Designing a nanobody against a bacterial nucleotidyl transferase domain

How can a binder cover nonpolar side chains that lie among charged ones, while also satisfying the hydrogen bonds of an exposed strand? That is the problem at this site on a bacterial polymerase nucleotidyl transferase domain-containing protein, where a helix runs beside the edge of a sheet. Every structure and binding effect described here comes from computation, with nothing measured.

Target: MDIEIYLKEAVRRIIEKFNPEKIILFGSYAYGQPTADSDMDLMVIMNTEEKPHKRAVPLRKALKGIGIPKDIIVKTPEEFDRFKNIVGTVIYPAAHKGKVLYERR

Starting nanobody: EVQLVESGGGLVQPGGSLTLSCAASGFTVDFYDMAWYRQAPGKKRELVAAISLFGATKYMDSVKGRFTISRDNAKNSVYLQMNSLRAEDTAVYYCARENLVYANALSWGQGTLVTVSS

A model of the two together, with the target as the first chain:
């Protein structure tokens, strides 16, 4: 399975619909040992007024039909900047070990 | 803070070889797509070789089999091994950091000049 093809399609859809500031691949596909059951873990940095538990819903809808399990976490730029250097947060490993799939110019 | 510094350019005869280096600081080369571009006088900058953050490589047709892109994560550097050089390879070569989709370079180096001449 060529995860890069799935990632390129996911990133294109997210850029087109949500205009994110950054998209980061984290977890086992970025710095671990992925298995057949592993998710494609994406952190999407974007402005949003939604509550944290609702943020990923429209992104998951936009990625429907991509044939790989996905886990999507949405953080605002302010949250990302605030927590990127705080060990113990989910943001810390994404910021320090994640693969950057997209960064706005 | 992000910096790309190319080196290794110079004057070489046709058929010769050069290794270009790109030392990166302010980011980790393994976390981004990286590429080499070149620009000859009076011409547009063109993609020469790219290496994805997953290690996949691609090359422009005219350099396939002659050039090899690689990276060394321990030295945070990207390389372009250029063999069987031709006069048409004469250009300023630039290292670039890129996004996964669409080849929009996020940052560029200053460039290093390669001249292939008798």
């Amino acid at each position: 399975m060529d995860i890069e093809i799935y990632l390129k399609e996911a990133v294109r859809r997210i850029i087109e619909k949500f205009n994110p500031e950054k998209i980061i691949l984290f977890g086992s596909y970025a710095y671990g040992q992925p298995t057949a059951d592993s998710d494609m873990d994406l952190m999407v940095i974007m402005n949003t007024e939604e509550k944290p538990h609702k943020r990923a819903v429209p992104l998951r809808k936009a990625l429907k039909g991509i044939g790989i399990p996905k886990d999507i976490i949405v953080k605002t730029p302010e949250e990302f900047d605030r927590f990127k250097n705080i060990v113990g947060t989910v943001i810390y490993p994404a910021a320090h070990k994640g693969k950057v799939l997209y960064e706005r110019r | 803070e992000v910096q790309l510094v190319e080196s290794g350019g110079g004057l070489v005869q046709p058929g010769g070889s050069l290794t270009l280096s790109c030392a990166a600081s302010g980011f980790t080369v393994d976390f981004y797509d990286m590429a080499w571009y070149r620009q000859a006088p009076g011409k547009k900058r063109e993609l020469v070789a790219a290496i994805s953050l997953f290690g996949a490589t691609k090359y422009m047709d005219s350099v396939k089999g002659r050039f090899t892109i690689s990276r060394d994560n321990a030295k945070n550097s990207v390389y372009l091994q250029m063999n069987s050089l031709r006069a048409e390879d004469t250009a300023v070569y630039y290292c670039a950091r890129e996004n996964l989709v669409y080849a929009n370079a996020l940052s560029w180096g200053q460039g290093t000049l390669v001249t292939v001449s008798s």

Numbering is sequential along each chain, not by an antibody scheme. In the starting model, the binder's CDR1 meets the target strand: D30 forms a salt bridge with target K99, F31 pairs its backbone with target V100, and Y32 hydrogen-bonds to target E103. CDR2 reaches toward the target's first helix. In CDR3, L100 rests against target E4, L7 and K8 and pairs its backbone with target L101. Each candidate makes one swap in the working design, the best so far, and is compared with it.

1. Binder N99, in CDR3, lies against target Y102 and hydrogen-bonds to the backbone of target E103. What does N99R do? It gives a far poorer predicted binder, and N99 stays. No reliable binding pose emerges, so there are no new contacts to read. Probably the long, charged arginine cannot reproduce the fit of a short, neutral amide against the strand.

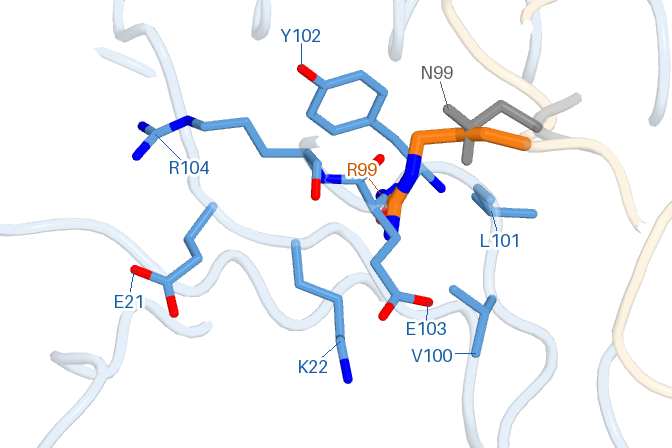
N99R overlaid on the earlier pose, with the old side chain gray, the new one orange, and target residues including K22, Y102 and E103 blue. These views use one predicted model apiece and draw its polar contacts as dashes; only those that persist from model to model count as bonds in the text.

2. How does N99D fare at the same position, beside target Y102 and the E103 backbone? This candidate is predicted to bind far worse and is dropped. Its placement on the target is uncertain. Aspartate matches asparagine in size, but its side chain cannot donate a hydrogen bond and brings negative charge near target E103, which suggests that size alone is not enough.

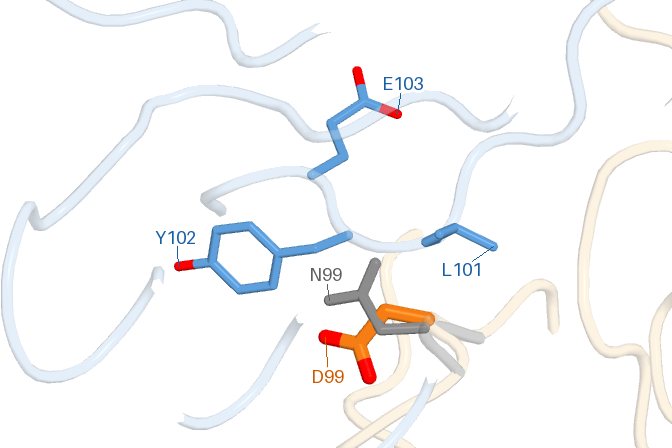
N99D beside target L101, Y102 and E103.

3. Binder L106, at the end of CDR3, leans on target E103. What follows from L106Y? The candidate is far inferior by the score, so leucine remains. The complex cannot be modelled with confidence. One possibility is that the longer, rigid ring fits poorly around target E103, where several binder side chains already converge.

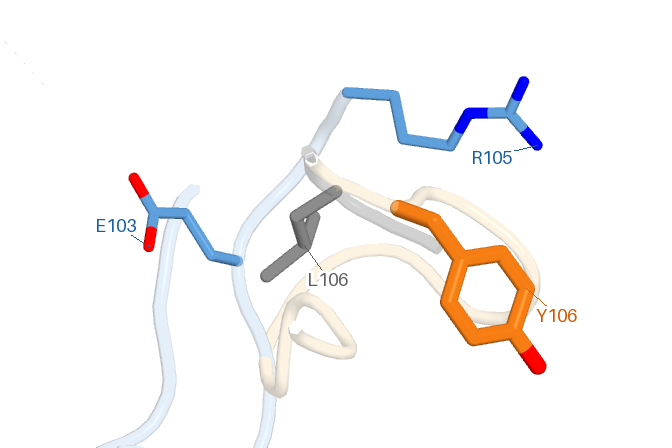
L106Y overlaid on the earlier pose, with target E103 and R105.

4. In CDR2, binder F54 touches target E4 and L7 on the helix and L25 on a strand. What happens when F54Y adds a hydroxyl? Predicted binding is far worse, and F54 is retained. No dependable pose is found. The ring faces a largely nonpolar patch, where a hydroxyl might have to shed water without gaining a partner.

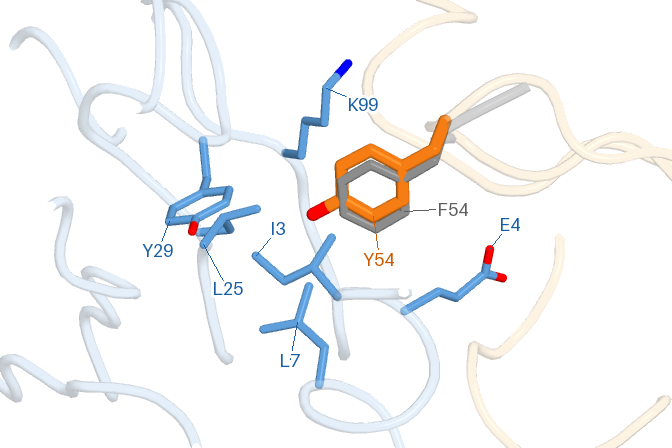
F54Y overlaid on the earlier pose, near target I3, E4, L7 and L25.

5. Binder V101, in CDR3, sits against K8, V11 and R12 of the target helix. How does V101K compare? It is a far poorer predicted binder and is set aside. With no trustworthy pose, the reason has to be inferred: valine can rest on the hydrocarbon parts of these residues, whereas lysine brings a positive charge toward two others.

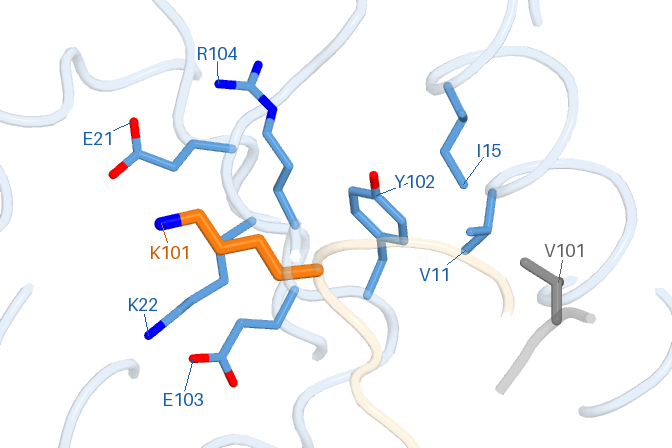
V101K overlaid on the earlier pose, near target V11, I15, E21 and Y102.

6. What if F54R puts arginine in place of the binder ring that contacts target E4, L7 and L25? The result is far inferior by the score, and the working design is unchanged. The modelled arrangement is too uncertain to supply contacts. Arginine could in principle pair with target E4, but the two leucines probably favor a wholly nonpolar neighbor.

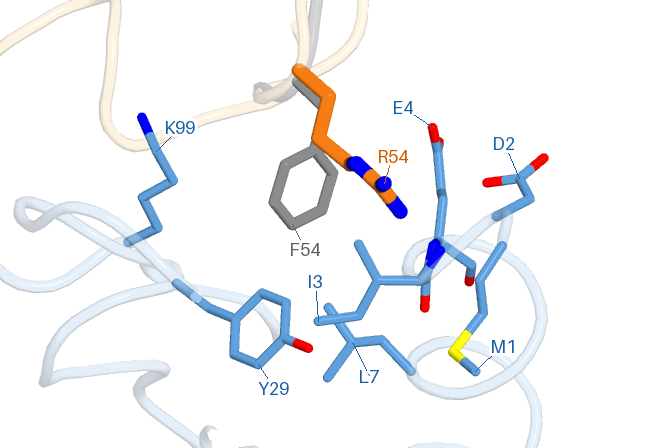
F54R overlaid on the earlier pose, near target D2, I3, E4 and L7.

7. The binder's own Y102, in CDR3, makes no lasting contact with the target. What does Y102G change? The candidate is predicted to bind better and becomes the working design. Glycine makes no lasting contact either, and binder V101 loses touch with target V11, so the contacts do not explain the gain. Glycine may let the loop turn with less strain.

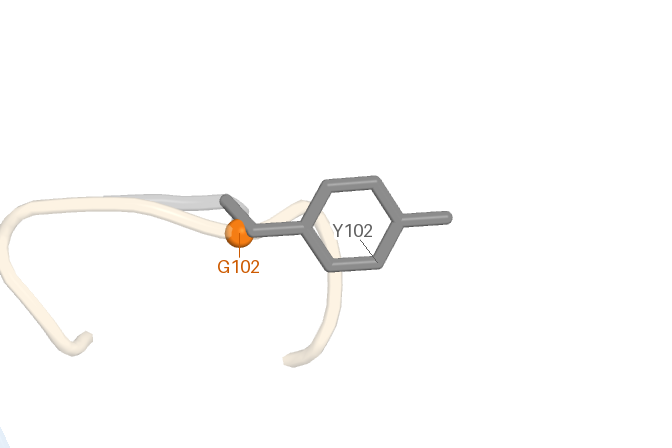
Y102G in the binder, with no target residue near enough to draw.

8. With G102 in the loop, binder N99 still meets target Y102 and the E103 backbone. How does N99D fare in this setting? It is again a far poorer predicted binder, and asparagine stays. No convincing pose appears. The same outcome in two versions of the loop suggests a local need for the neutral amide.

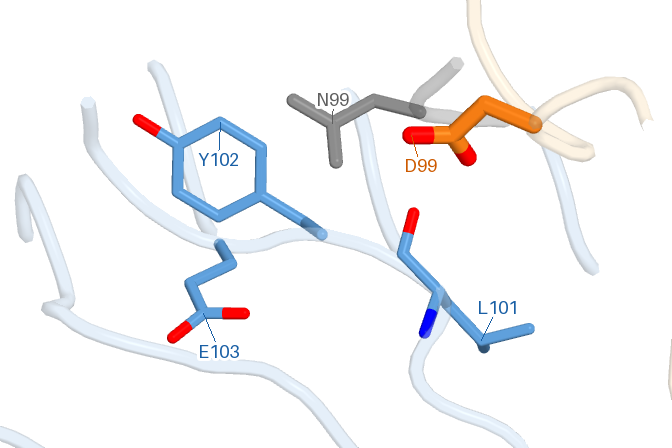
N99D with target L101, Y102 and E103.

9. Binder F31, in CDR1, now rests on target K97 and shares a backbone hydrogen bond with target V100. What is the effect of F31N? This candidate is superior by the score, and the swap is carried forward. N31 keeps the backbone pairing, touches target G98 and hydrogen-bonds to its backbone, although binder L53 loses its backbone bond to target K99. A small amide may suit the exposed backbone just past the target helix better than a ring does.

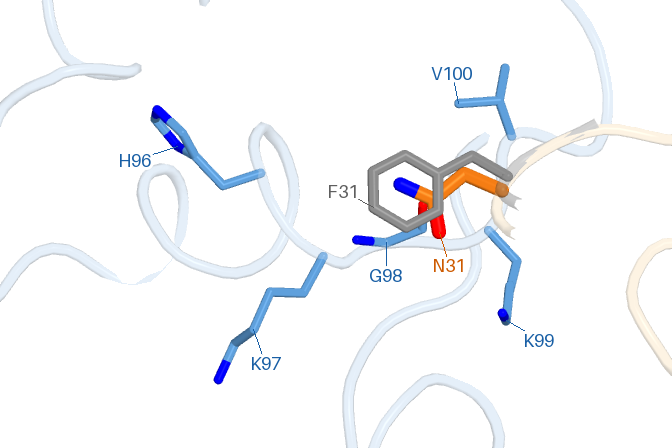
F31N beside target H96, K97, G98, K99 and V100.

10. In CDR2, binder L53 contacts target K99 and L101. What comes of L53W? It is predicted to bind worse, so leucine is kept. Tryptophan holds both contacts and also reaches target L7 and L25, but binder F54 loses target I3 and L7, and binder N31 no longer nestles against target G98. The larger ring seems to compete with F54 for the same patch.

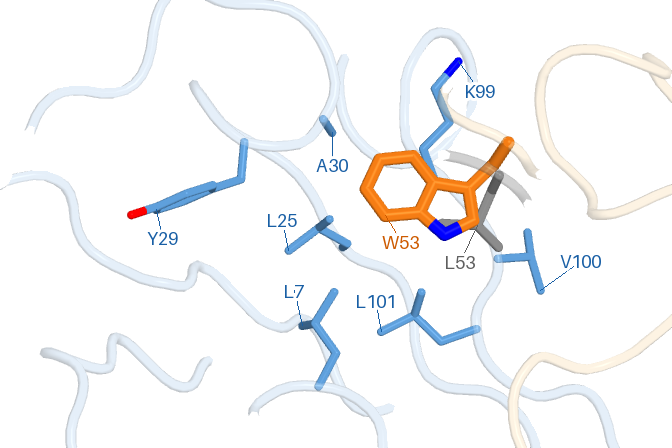
L53W among target L7, L25, K99 and L101.

11. Binder N104, in CDR3, has no consistent partner on the target. Does N104G alter the prediction? The two designs are about level by the score, and the swap is not adopted. The backbones of binder G104 and A103 both gain hydrogen bonds to target R105. Such bonds at the exposed end of the target chain may do little more than replace bonds to water.

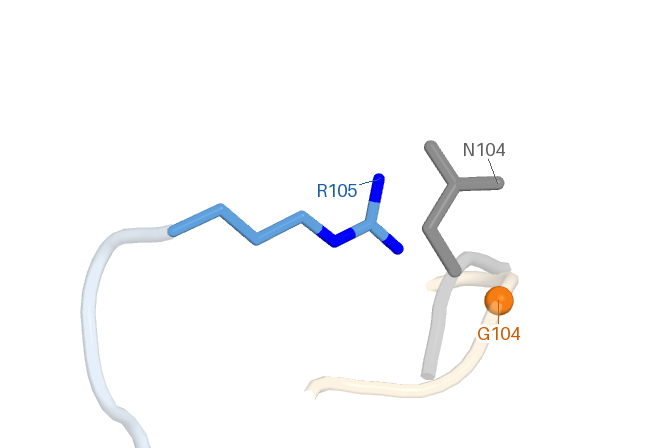
N104G beside target R105.

12. Binder R97, at the base of CDR3, forms a salt bridge with target E103. Where does R97Y leave the design? It is a poorer predicted binder, and arginine remains. Tyrosine only grazes target E103, while packing is lost between binder N31 and target G98 and between binder L53 and target L101. Losing the charge pair is the likeliest cost.

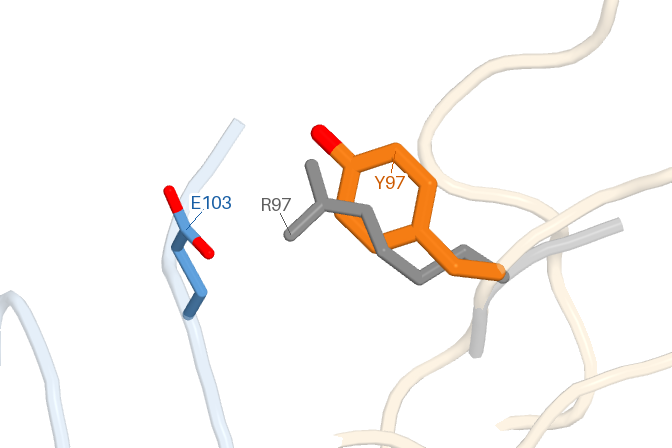
R97Y beside target E103.

13. What happens when N99H sets a histidine where the binder's asparagine touches target Y102 and bonds to the E103 backbone? The candidate is predicted to bind far worse and is discarded. It cannot be placed reliably on the target. Histidine can donate a hydrogen bond, so taken with arginine and aspartate, this result suggests that the position needs asparagine's particular shape as well as its chemistry.

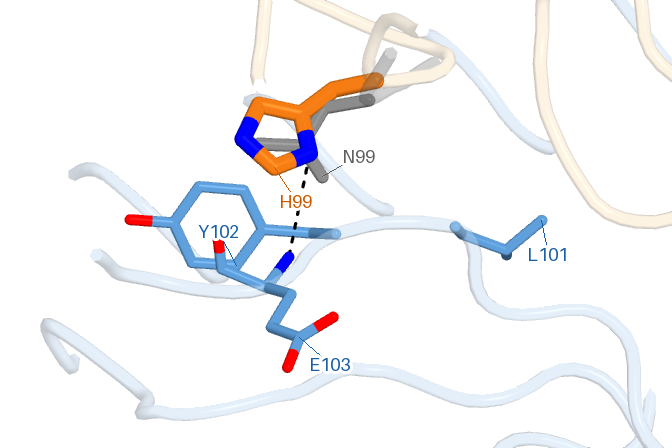
N99H beside target L101, Y102 and E103.

14. In the working design, binder F54 covers target I3, E4, L7 and L25. How does F54D turn out? By the score it is far inferior, and phenylalanine stays. There is no credible pose to inspect. Aspartate would leave nonpolar surface uncovered and put negative charge near target E4. Like tyrosine and arginine, it adds polarity where the target appears to prefer hydrocarbon.

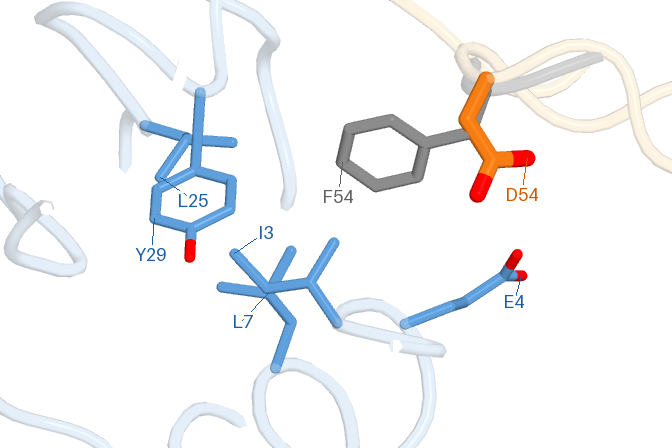
F54D overlaid on the earlier pose, with target I3, E4, L7, L25 and Y29.

15. Binder A105, in CDR3, only brushes target R105. What does A105W bring? Predicted binding is about the same, so the working design keeps alanine. W105 lies against target R105 and hydrogen-bonds to it through the binder backbone. As with N104G, added contact with this terminal residue seems to count for little, perhaps because the chain end is mobile.

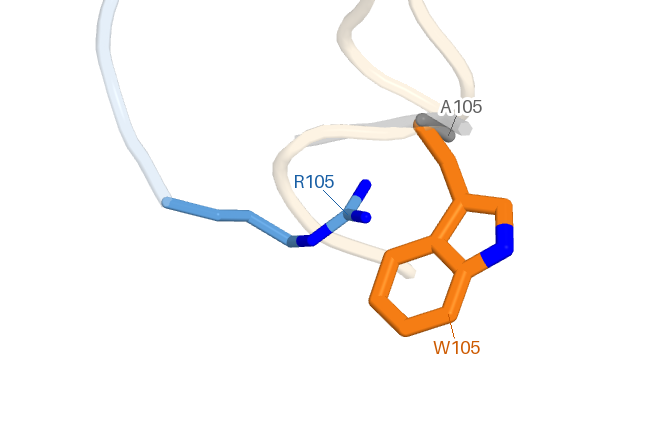
A105W beside target R105.

16. Binder D33, in CDR1, lies close to target E4, which is also acidic. What results from D33I? The candidate is a far better predicted binder and takes over as the working design. Isoleucine has no steady partner on the target, and binder N31 and F54 lose their packing against target G98 and E4, respectively. The gain most plausibly comes from removing repulsion between like charges, though isoleucine might also help shape the binder's own surface.

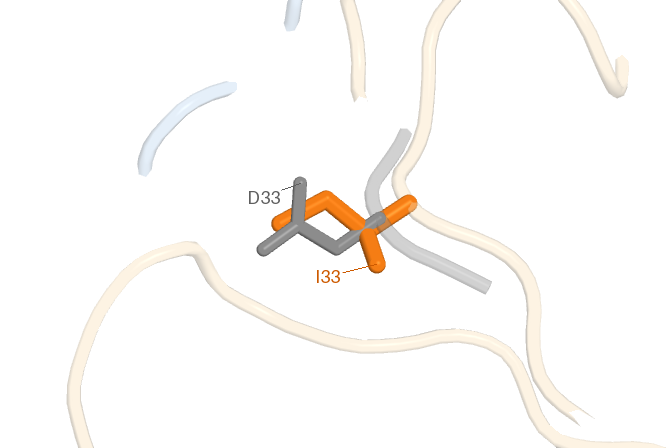
D33I in the binder, with no target residue near enough to draw.

17. Binder L106 still rests against target E103. How does L106M compare? It is predicted to bind worse, and leucine is retained. Methionine touches the same target residue, so the contacts leave the difference unexplained. Together with L106Y, the result hints that compact, branched leucine fits here better than longer side chains.

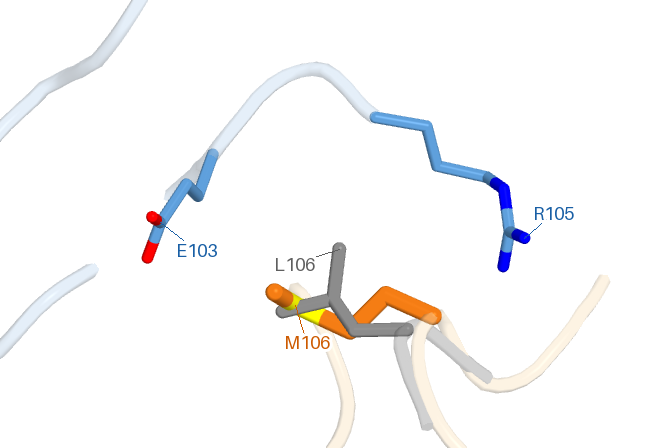
L106M beside target E103 and R105.

The best design overall carries Y102G, F31N and D33I. It is predicted to bind far better than the starting nanobody, and its interface is modelled with confidence.

Final nanobody: EVQLVESGGGLVQPGGSLTLSCAASGFTVDNYIMAWYRQAPGKKRELVAAISLFGATKYMDSVKGRFTISRDNAKNSVYLQMNSLRAEDTAVYYCARENLVGANALSWGQGTLVTVSS

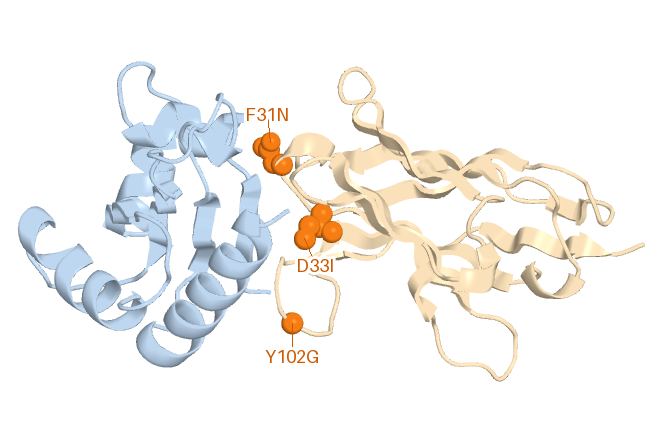
The whole final complex, with the target pale blue, the binder pale orange, and the side chains that differ from the start as orange spheres.

The predictions favor a binder that meets the target strand with well-placed hydrogen bonds. In the final model, binder N31 and L100 pair their backbones with target V100 and L101, and the N31 side chain now bonds to the backbone of target H96. Binder position 99 favors asparagine against target Y102 and the E103 backbone, and position 106 favors leucine. Salt bridges join binder R97 to target E103 and binder D30 to target K99, while binder Y32 also bonds to target E103. Binder D30, Y32 and L100 are never swapped, so their importance is inferred from contacts alone.

On the helix side, the predictions favor nonpolar side chains: binder F54 on target I3, L7 and L25, binder L100 over target L7, and binder V101 on target K8 and V11, with a modest leucine at binder position 53 leaving room for F54. They also favor isoleucine over aspartate at binder position 33 and glycine over tyrosine at 102, though neither steadily touches the target. They argue against an acid near target E4, polar groups at binder position 54, a positive charge at 101 and extra bulk at 53 or 106, and they give no clear reward for more contact with target R105.